Fitting an antibody Fv to a helical site on a DUF2533 protein

How do you grip a surface where aromatic rings sit among acids and bases? Rings favor burial, while charges give up water at a cost unless they find a partner. The target, a DUF2533 domain-containing protein from Bacillales, poses this problem across its helices and an adjoining loop.

Target sequence: MRILPTVYKAKSEIARLEKYVFLAESYGEQTLEKQIIKHYAYIGSISKTVAHLNEKRANEGLAPIELSYAKEVIQSKPADALHRMVRTRYRQKMRHLQY

Starting Fv: VH: EVKLEESGGGLVQPGGSMKLSCAASGFNVDYTKIDWVRQSPEKGLEWVAEIRNKYSGFAIHYAESVKGRFTVSRDDSKSSVYLQMNSLRAEDTGIYYCSGGSGAYWGQGTLVTVSA VL: QVVLTQSPGIMSASPGEKVTITCSASSSVYSMYWFQQKPGTSPKLWIYSTSNLVSGVPARFRGSGSGTSYSLTISRMEAEDAATYYCQQRSYLPKTFGGGTKLEIK

Folding the sequences together gives this model.
């Protein structure tokens, strides 16, 4: 359980999270790399993100994405603020798994 | 490039019906919240309705002034969101926009005129 | 519903002047959005979540505020900044807009 913050800290955290939500909601999907980043932001698991995208890609007659490619995209040099945020989350998750 | 385009506006008599379309490209409409917003000289900008994305269960909310008369729907195969407007009133007159990405993207608008 | 009152309704500024537009909410909200609109065009998001400039918005723009009081500031007015500016709250349904501030160049 997380400790309940002070009212002022709670308002500050809400503002920070609003920025994150806006960046995800306004993120385009024009490229496969952007699709990976956006859906990882919503799903929180790279493997589930790849599975989700591959289901859609199969219905469109497109080749499946490899999990390793999606990991490479997430970890690459951030192209924008949302990419940076999800890369940070991914790296923190990997550190906890010691992997 | 992300693009939104409204269509379906025109002249209609009070009590009539009209259906507006919002076609999206560069977005997957399933994963983008879409708002309908209208603009008139009398009321300025007025939020009309929203449909939230798939991760929020496609929840739909309406402004009180249109609840029961307007219905939002979506068609993923056409990357489109629709606004069905029934029992139209003179005060529904305005330019109708669809807006996505929490306001980041707007179409060009489509004019709806409700006049006897 | 949260009523947003913008002030002033209309103002003029000379090139290089500092401009401040205010938006007052009838009850506390946790952020404010700002849109720019020029005649014959759609609104454009200018500032999101109170203080974040949309990509491509000139650095002379600044958003600030909290609670019931928010503002948009232009540090040095440019001719291209002449437009109508709207604030919007998205904290509570129904989402609401201010009445607009028409900013003209002298």
């Amino acid at each position: 359980m997380r400790i309940l913050p002070t009212v002022y800290k709670a308002k500050s955290e809400i503002a920070r999270l609003e920025k994150y939500v806006f960046l995800a909601e306004s993120y385009g999907e024009q490229t496969l790399e952007k699709q990976i980043i956006k859906h990882y932001a919503y799903i929180g698991s790279i493997s589930k993100t790849v599975a989700h995208l591959n289901e859609k890609r199969a219905n469109e007659g497109l080749a499946p994405i490899e999990l390793s490619y999606a990991k490479e995209v997430i970890q690459s040099k951030p192209a924008d603020a949302l990419h940076r945020m999800v890369r940070t989350r991914y790296r923190q998750k990997m550190r906890h798994l010691q992997y | 490039e992300v693009k939104l385009e409204e269509s379906g506006g025109g002249l209609v008599q009070p009590g009539g019906s009209m259906k507006l379309s919002c076609a999206a490209s560069g977005f997957n409409v399933d994963y983008t919240k879409i708002d309908w917003v209208r603009q008139s000289p009398e009321k300025g900008l007025e939020w009309v309705a929203e449909i939230r994305n798939k991760y929020s269960g496609f929840a739909i909310h309406y402004a009180e002034s249109v609840k029961g008369r307007f219905t939002v729907s979506r068609d993923d195969s056409k990357s489109s969101v629709y606004l069905q407007m029934n029992s139209l009133r003179a005060e529904d007159t305005g330019i109708y926009y669809c807006s996505g990405g929490s306001g980041a993207y707007w179409g060009q608008g489509t004019l709806v005129t409700v006049s006897a | 519903q949260v009523v947003l009152t913008q002030s002033p309704g209309i103002m003029s500024a000379s090139p290089g002047e500092k401009v401040t537009i205010t938006c007052s909410a009838s009850s506390s909200v946790y952020s404010m959005y700002w849109f720019q609109q020029k005649p014959g065009t759609s609104p454009k998001l200018w500032i999101y979540s109170t203080s974040n400039l949309v990509s491509g918005v000139p650095a002379r723009f600044r958003g600030s505020g909290s609670g019931t009081s928010y503002s948009l500031t232009i540090s040095r007015m440019e001719a291209e900044d002449a437009a109508t500016y709207y604030c919007q709250q998205r904290s509570y349904l129904p989402k609401t807009f201010g009445g607009g501030t028409k900013l003209e160049i002298k």

All structures here are modelled, and each effect on binding is a computed judgment of that model, never a measurement. Numbering runs sequentially along each chain. Binder residues carry VH or VL, and unprefixed residues are the target's. Initially, CDR-H1 meets the loop residue E29 and the helical H39 and H52, CDR-H2 reaches H39, Y42 and I43, and CDR-H3 and the VL framework surround F22. Each variant is built on the incumbent, the best design so far.

1. Should the variant with VH G26L, Y31L, Y55H and S102H be considered a downgrade from the starting design? Result: yes, a predicted downgrade. In CDR-H1, VH L31 shifts toward K38 and Y42, giving up tyrosine's hydrogen bond to H52. In CDR-H2, VH H55 keeps Y42 but loses H39 and I43. VH L26 adds packing on Q30 and VH H102 on V21, apparently too little compensation.

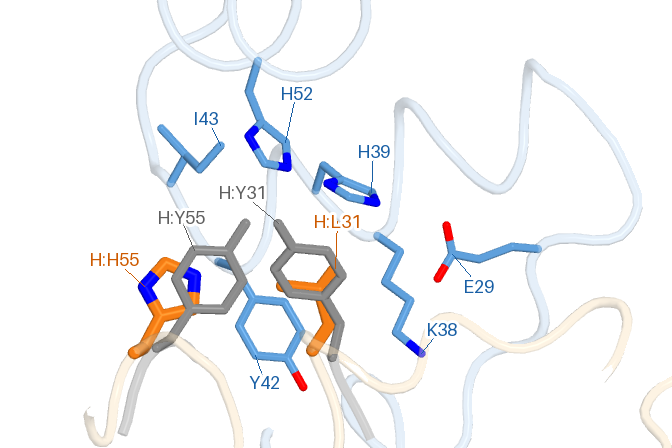
VH Y31L and Y55H near H39, Y42, I43 and H52, with old side chains in gray, new ones in orange and target residues in blue. Dashes in these pictures mark polar contacts in a single prediction; only those that persist from model to model count as bonds in the text.

2. How do VH Y31F, Y55F and G101K with VL Y30I affect the binder? Result: it is predicted to underperform the incumbent badly. Neither phenylalanine can make tyrosine's hydrogen bond to histidine, and bonds to the backbone of S26 and to E29 disappear, although VL I30 finds I14. VH K101, in CDR-H3, brings a positive charge close to K38, so repulsion may contribute.

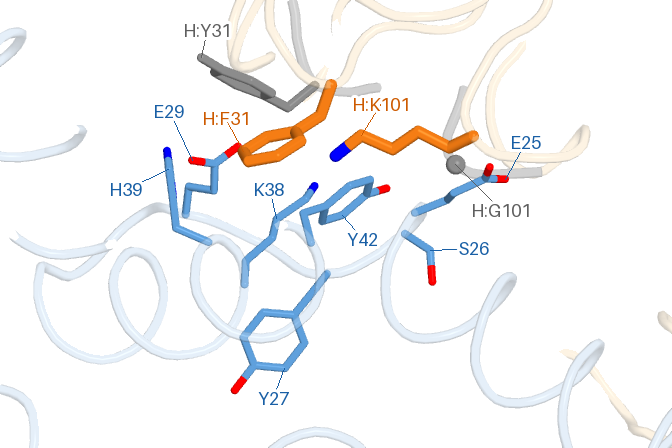
VH Y31F and G101K with E25, S26, K38, H39 and Y42.

3. Do VH Y55F and S56Y damage the interface? Result: no, predicted binding holds. VH F55 loses the hydrogen bond to H39 but still rests against Y42 and I43, while VH Y56 only grazes the target. The hydroxyl at VH 55 seems dispensable, though new contacts elsewhere, including a hydrogen bond from VH N53 to Y42, could mask a cost.

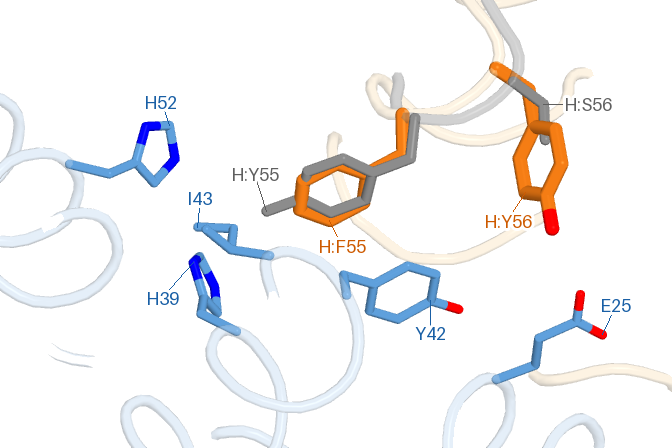
VH Y55F and S56Y with E25, H39, Y42 and I43.

4. Are VH D30Y and VL Y30R likely to hurt the interaction? Result: no, they are expected to help, and both enter the incumbent. In CDR-L1, a tyrosine that hardly reached E18 becomes an arginine that forms a salt bridge with it. VH Y30 makes no stable contact here, but nearby VH F27 and Y31 gain packing on E29 and K56. Charge pairing is a plausible benefit, though either mutation could matter.

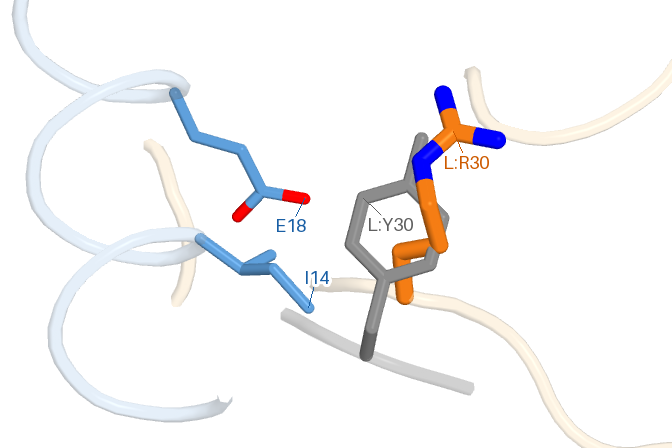
VL Y30R with I14 and E18.

5. Is the variant with VH G26V, Y55Q and G101M plus VL R30T a downgrade? Result: yes, a large predicted downgrade. The complex can no longer be modelled with confidence, so new contacts offer no explanation. The mutations remove the ring that lay on Y42 and I43 and the charge that paired with E18, and they replace two glycines at the interface.

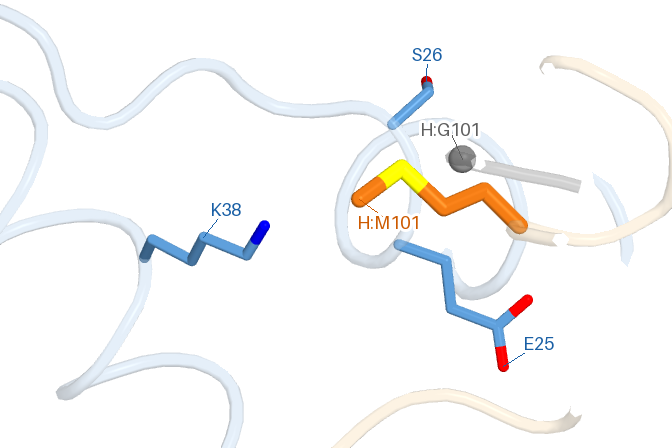
VH G101M with E25, S26 and K38.

6. What do VH K33Y and N53D do to the binder? Result: it probably matches the incumbent in predicted binding, and neither is kept. The lysine in CDR-H1 formed a salt bridge with E25, which tyrosine merely brushes. VH 53 stays at the fringe of Y42. This salt bridge appears expendable, perhaps because pairing barely repays the loss of water around the charges.

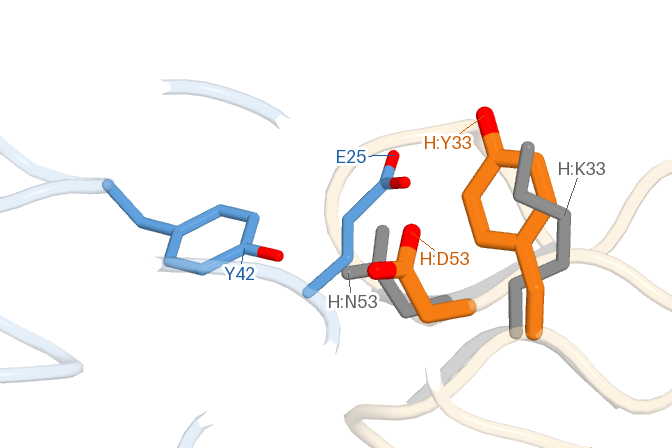
VH K33Y and N53D with E25 and Y42.

7. Do VH F27I, Y31F and N53L with VL S49G damage the interface? Result: no, modelled binding holds, and the incumbent stays. VH I27 loosens from E29, and VH F31 still lies against H39 and H52 but loses its hydrogen bond. The E18 salt bridge also goes. In exchange, VH L53 packs against Y42 and VL S31 hydrogen-bonds to E18, so gains may offset losses.

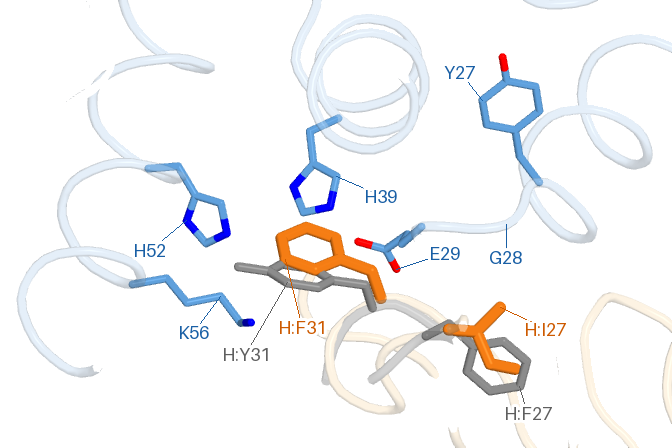
VH Y31F and F27I with E29, H39, H52 and K56.

8. Will VH S102Y and A104R with VL Y33F and S49W hurt the interaction? Result: yes, they are predicted to hurt it severely. VL F33 loses the hold that tyrosine had on F22, yet the others add contacts: VH Y102 with V21, VH R104 with S26, and VL W49, in CDR-L2, with E18 and F22. The contacts do not readily explain the drop, though three enlarged side chains may crowd this helix.

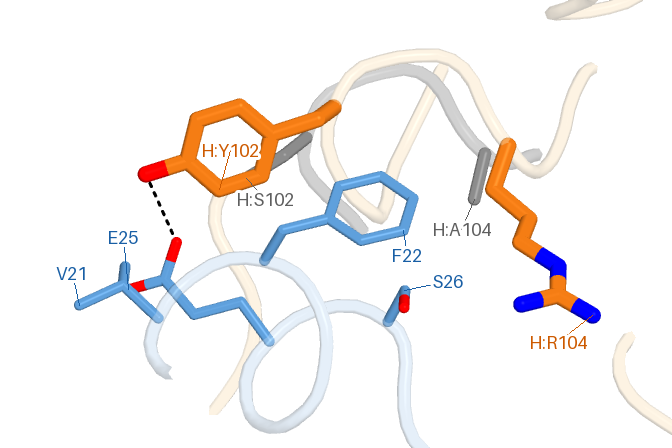
VH S102Y and A104R with V21, F22, E25 and S26.

9. Should VH Y31W, T32A and S102N with VL Y48I count as a downgrade? Result: yes, a steep predicted downgrade. No reliable binding arrangement emerges. Previously VH S102 and the framework residue VL Y48 both touched F22, while VH Y31 bonded to H52. Disturbing both patches together may be too much, but no single mutation can be blamed.

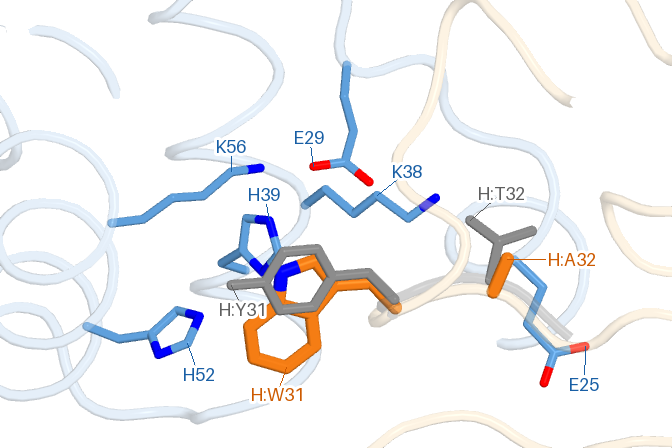
VH Y31W and T32A with E29, K38, H39 and H52.

10. How does the binder fare with VH Y55H, G101M and Y105E plus VL R30Y? Result: it is expected to underperform the incumbent. VH H55 preserves tyrosine's contacts this time, and VH M101 reaches S26. However, VH E105, in CDR-H3, abandons the packing and backbone hydrogen bond at S26, and VL Y30 trades the E18 salt bridge for packing. Those losses, with a looser hold on E29, are likelier causes.

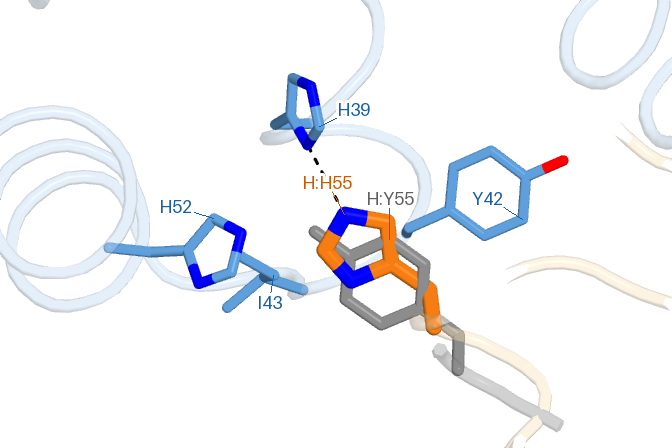
VH Y55H with H39, Y42, I43 and H52.

11. Do VH Y31M, K33S and S56Y with VL S31K damage the interface? Result: no, predicted binding benefits, and all four are carried forward. Flexible VH M31 leaves H52 and K56 to lie along E29, K38, H39 and Y42, while VH N28 gains hydrogen bonds to E29. VH Y56 bonds to E25 as VH S33 releases it, and VL K31 only skims E18. The gain comes despite losing both the E25 and E18 salt bridges, which suggests a better seating of CDR-H1.

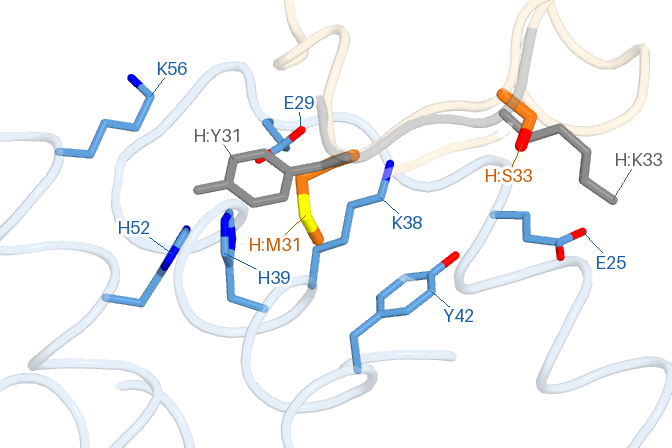
VH Y31M and K33S with E25, E29, K38, H39 and Y42.

12. Are VH Y105W and Y55F with VL T50A and S51T likely to hurt the interaction? Result: no, they should help according to the prediction, and this variant becomes the incumbent. Tryptophan trades a hydrogen bond for broader packing across S26, Y27 and G28, a plausible source of the gain. VH F55 keeps Y42 and I43, and neither CDR-L2 mutation makes steady contact. Elsewhere, VH K54 meets H52, VL R30 regains E18 and VL Y33 returns to F22.

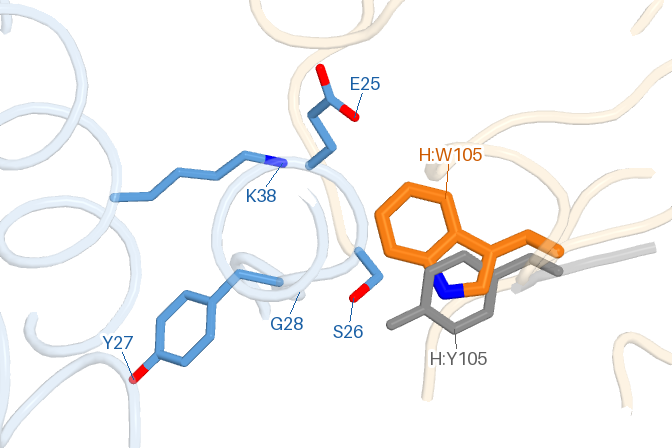
VH Y105W with S26, Y27 and G28.

13. Is the variant with VH N28S, Y30E and F55Y plus VL R30Y a downgrade? Result: yes, a major predicted downgrade. In the incumbent, VH Y30 now packs against H39, H52 and K56 and hydrogen-bonds to both histidines. Glutamate retains only the H52 bond. VH S28, shorter than asparagine, keeps just a backbone bond to E29. VH Y55 loses I43, and the E18 salt bridge breaks, so the damage is probably shared.

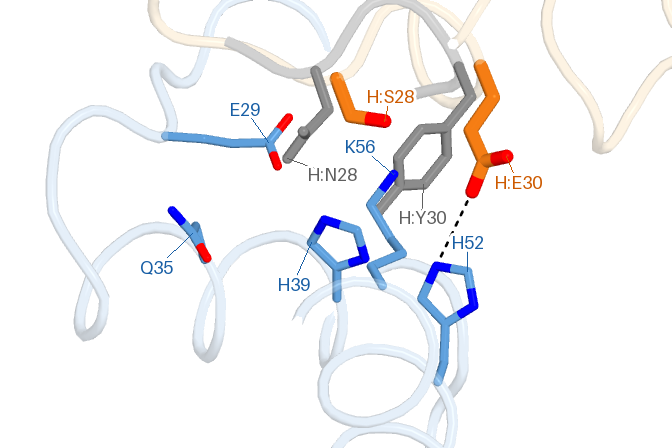
VH N28S and Y30E with E29, H39, H52 and K56.

14. How do VH M31L and K54H affect the binder? Result: it is predicted to underperform the incumbent. Branched leucine keeps K38, H39 and Y42 but misses E29, and histidine barely reaches H52, against which the lysine packed. Both positions seem to benefit from a long, flexible chain, although their effects cannot be separated.

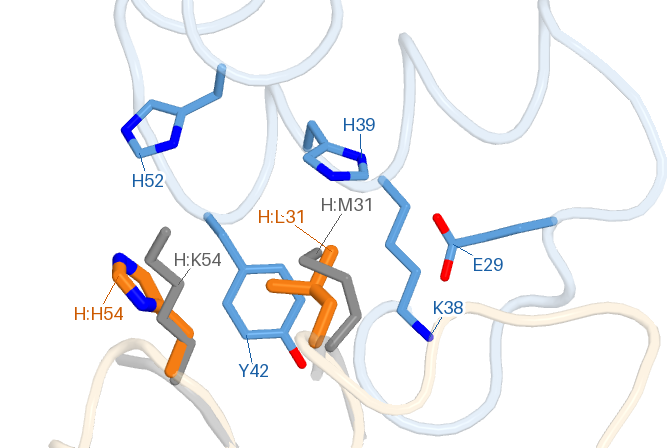
VH M31L and K54H with E29, K38, H39, Y42 and H52.

15. Do VH Y30E, T32N and G101A with VL Y48H damage the interface? Result: yes, modelled binding suffers greatly. VH E30 again keeps only the H52 bond, VL H48 holds F22 but loses K19, and CDR-H1 loosens from E29. A hydrogen bond from VH N32 to K38 and packing of VH A101 on S26 apparently cannot compensate.

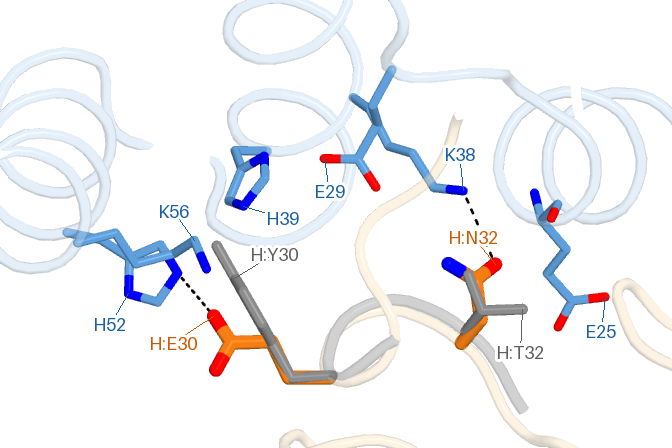
VH Y30E and T32N with E29, K38, H39 and H52.

The best design overall is variant 12, with a confidently modelled interface and predicted binding far better than the start. It carries VH D30Y, Y31M, K33S, Y55F, S56Y and Y105W, with VL Y30R, S31K, T50A and S51T.

Final Fv: VH: EVKLEESGGGLVQPGGSMKLSCAASGFNVYMTSIDWVRQSPEKGLEWVAEIRNKFYGFAIHYAESVKGRFTVSRDDSKSSVYLQMNSLRAEDTGIYYCSGGSGAWWGQGTLVTVSA VL: QVVLTQSPGIMSASPGEKVTITCSASSSVRKMYWFQQKPGTSPKLWIYSATNLVSGVPARFRGSGSGTSYSLTISRMEAEDAATYYCQQRSYLPKTFGGGTKLEIK

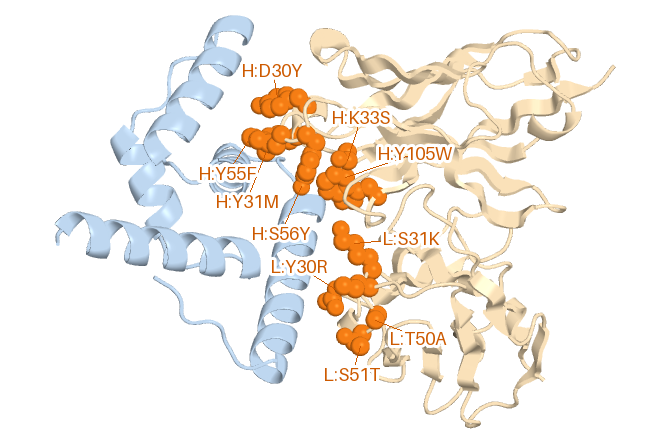
The whole final complex, with the target in pale blue, the binder in pale orange and side chains that differ from the start as orange spheres.

What does this target want? The predictions favor a close-fitting CDR-H1: asparagine at VH 28 to bond with E29, tyrosine at VH 30 against H39, H52 and K56, and methionine at VH 31 stretching from E29 to Y42. They favor lysine at VH 54 beside H52, an aromatic ring at VH 55 on Y42 and I43, and tryptophan at VH 105 over S26 to G28. F22 is best left surrounded by the small VH S102 and by VL Y33, L45 and Y48. Arginine at VL 30 suits E18, although that salt bridge comes and goes, and the one to E25 appears optional.

The predictions discourage glutamate at VH 30 or 105, anything larger than glycine at VH 101 or serine at VH 102, and replacing VL Y48. Each of these was tested only alongside other mutations, so treat them as cautions.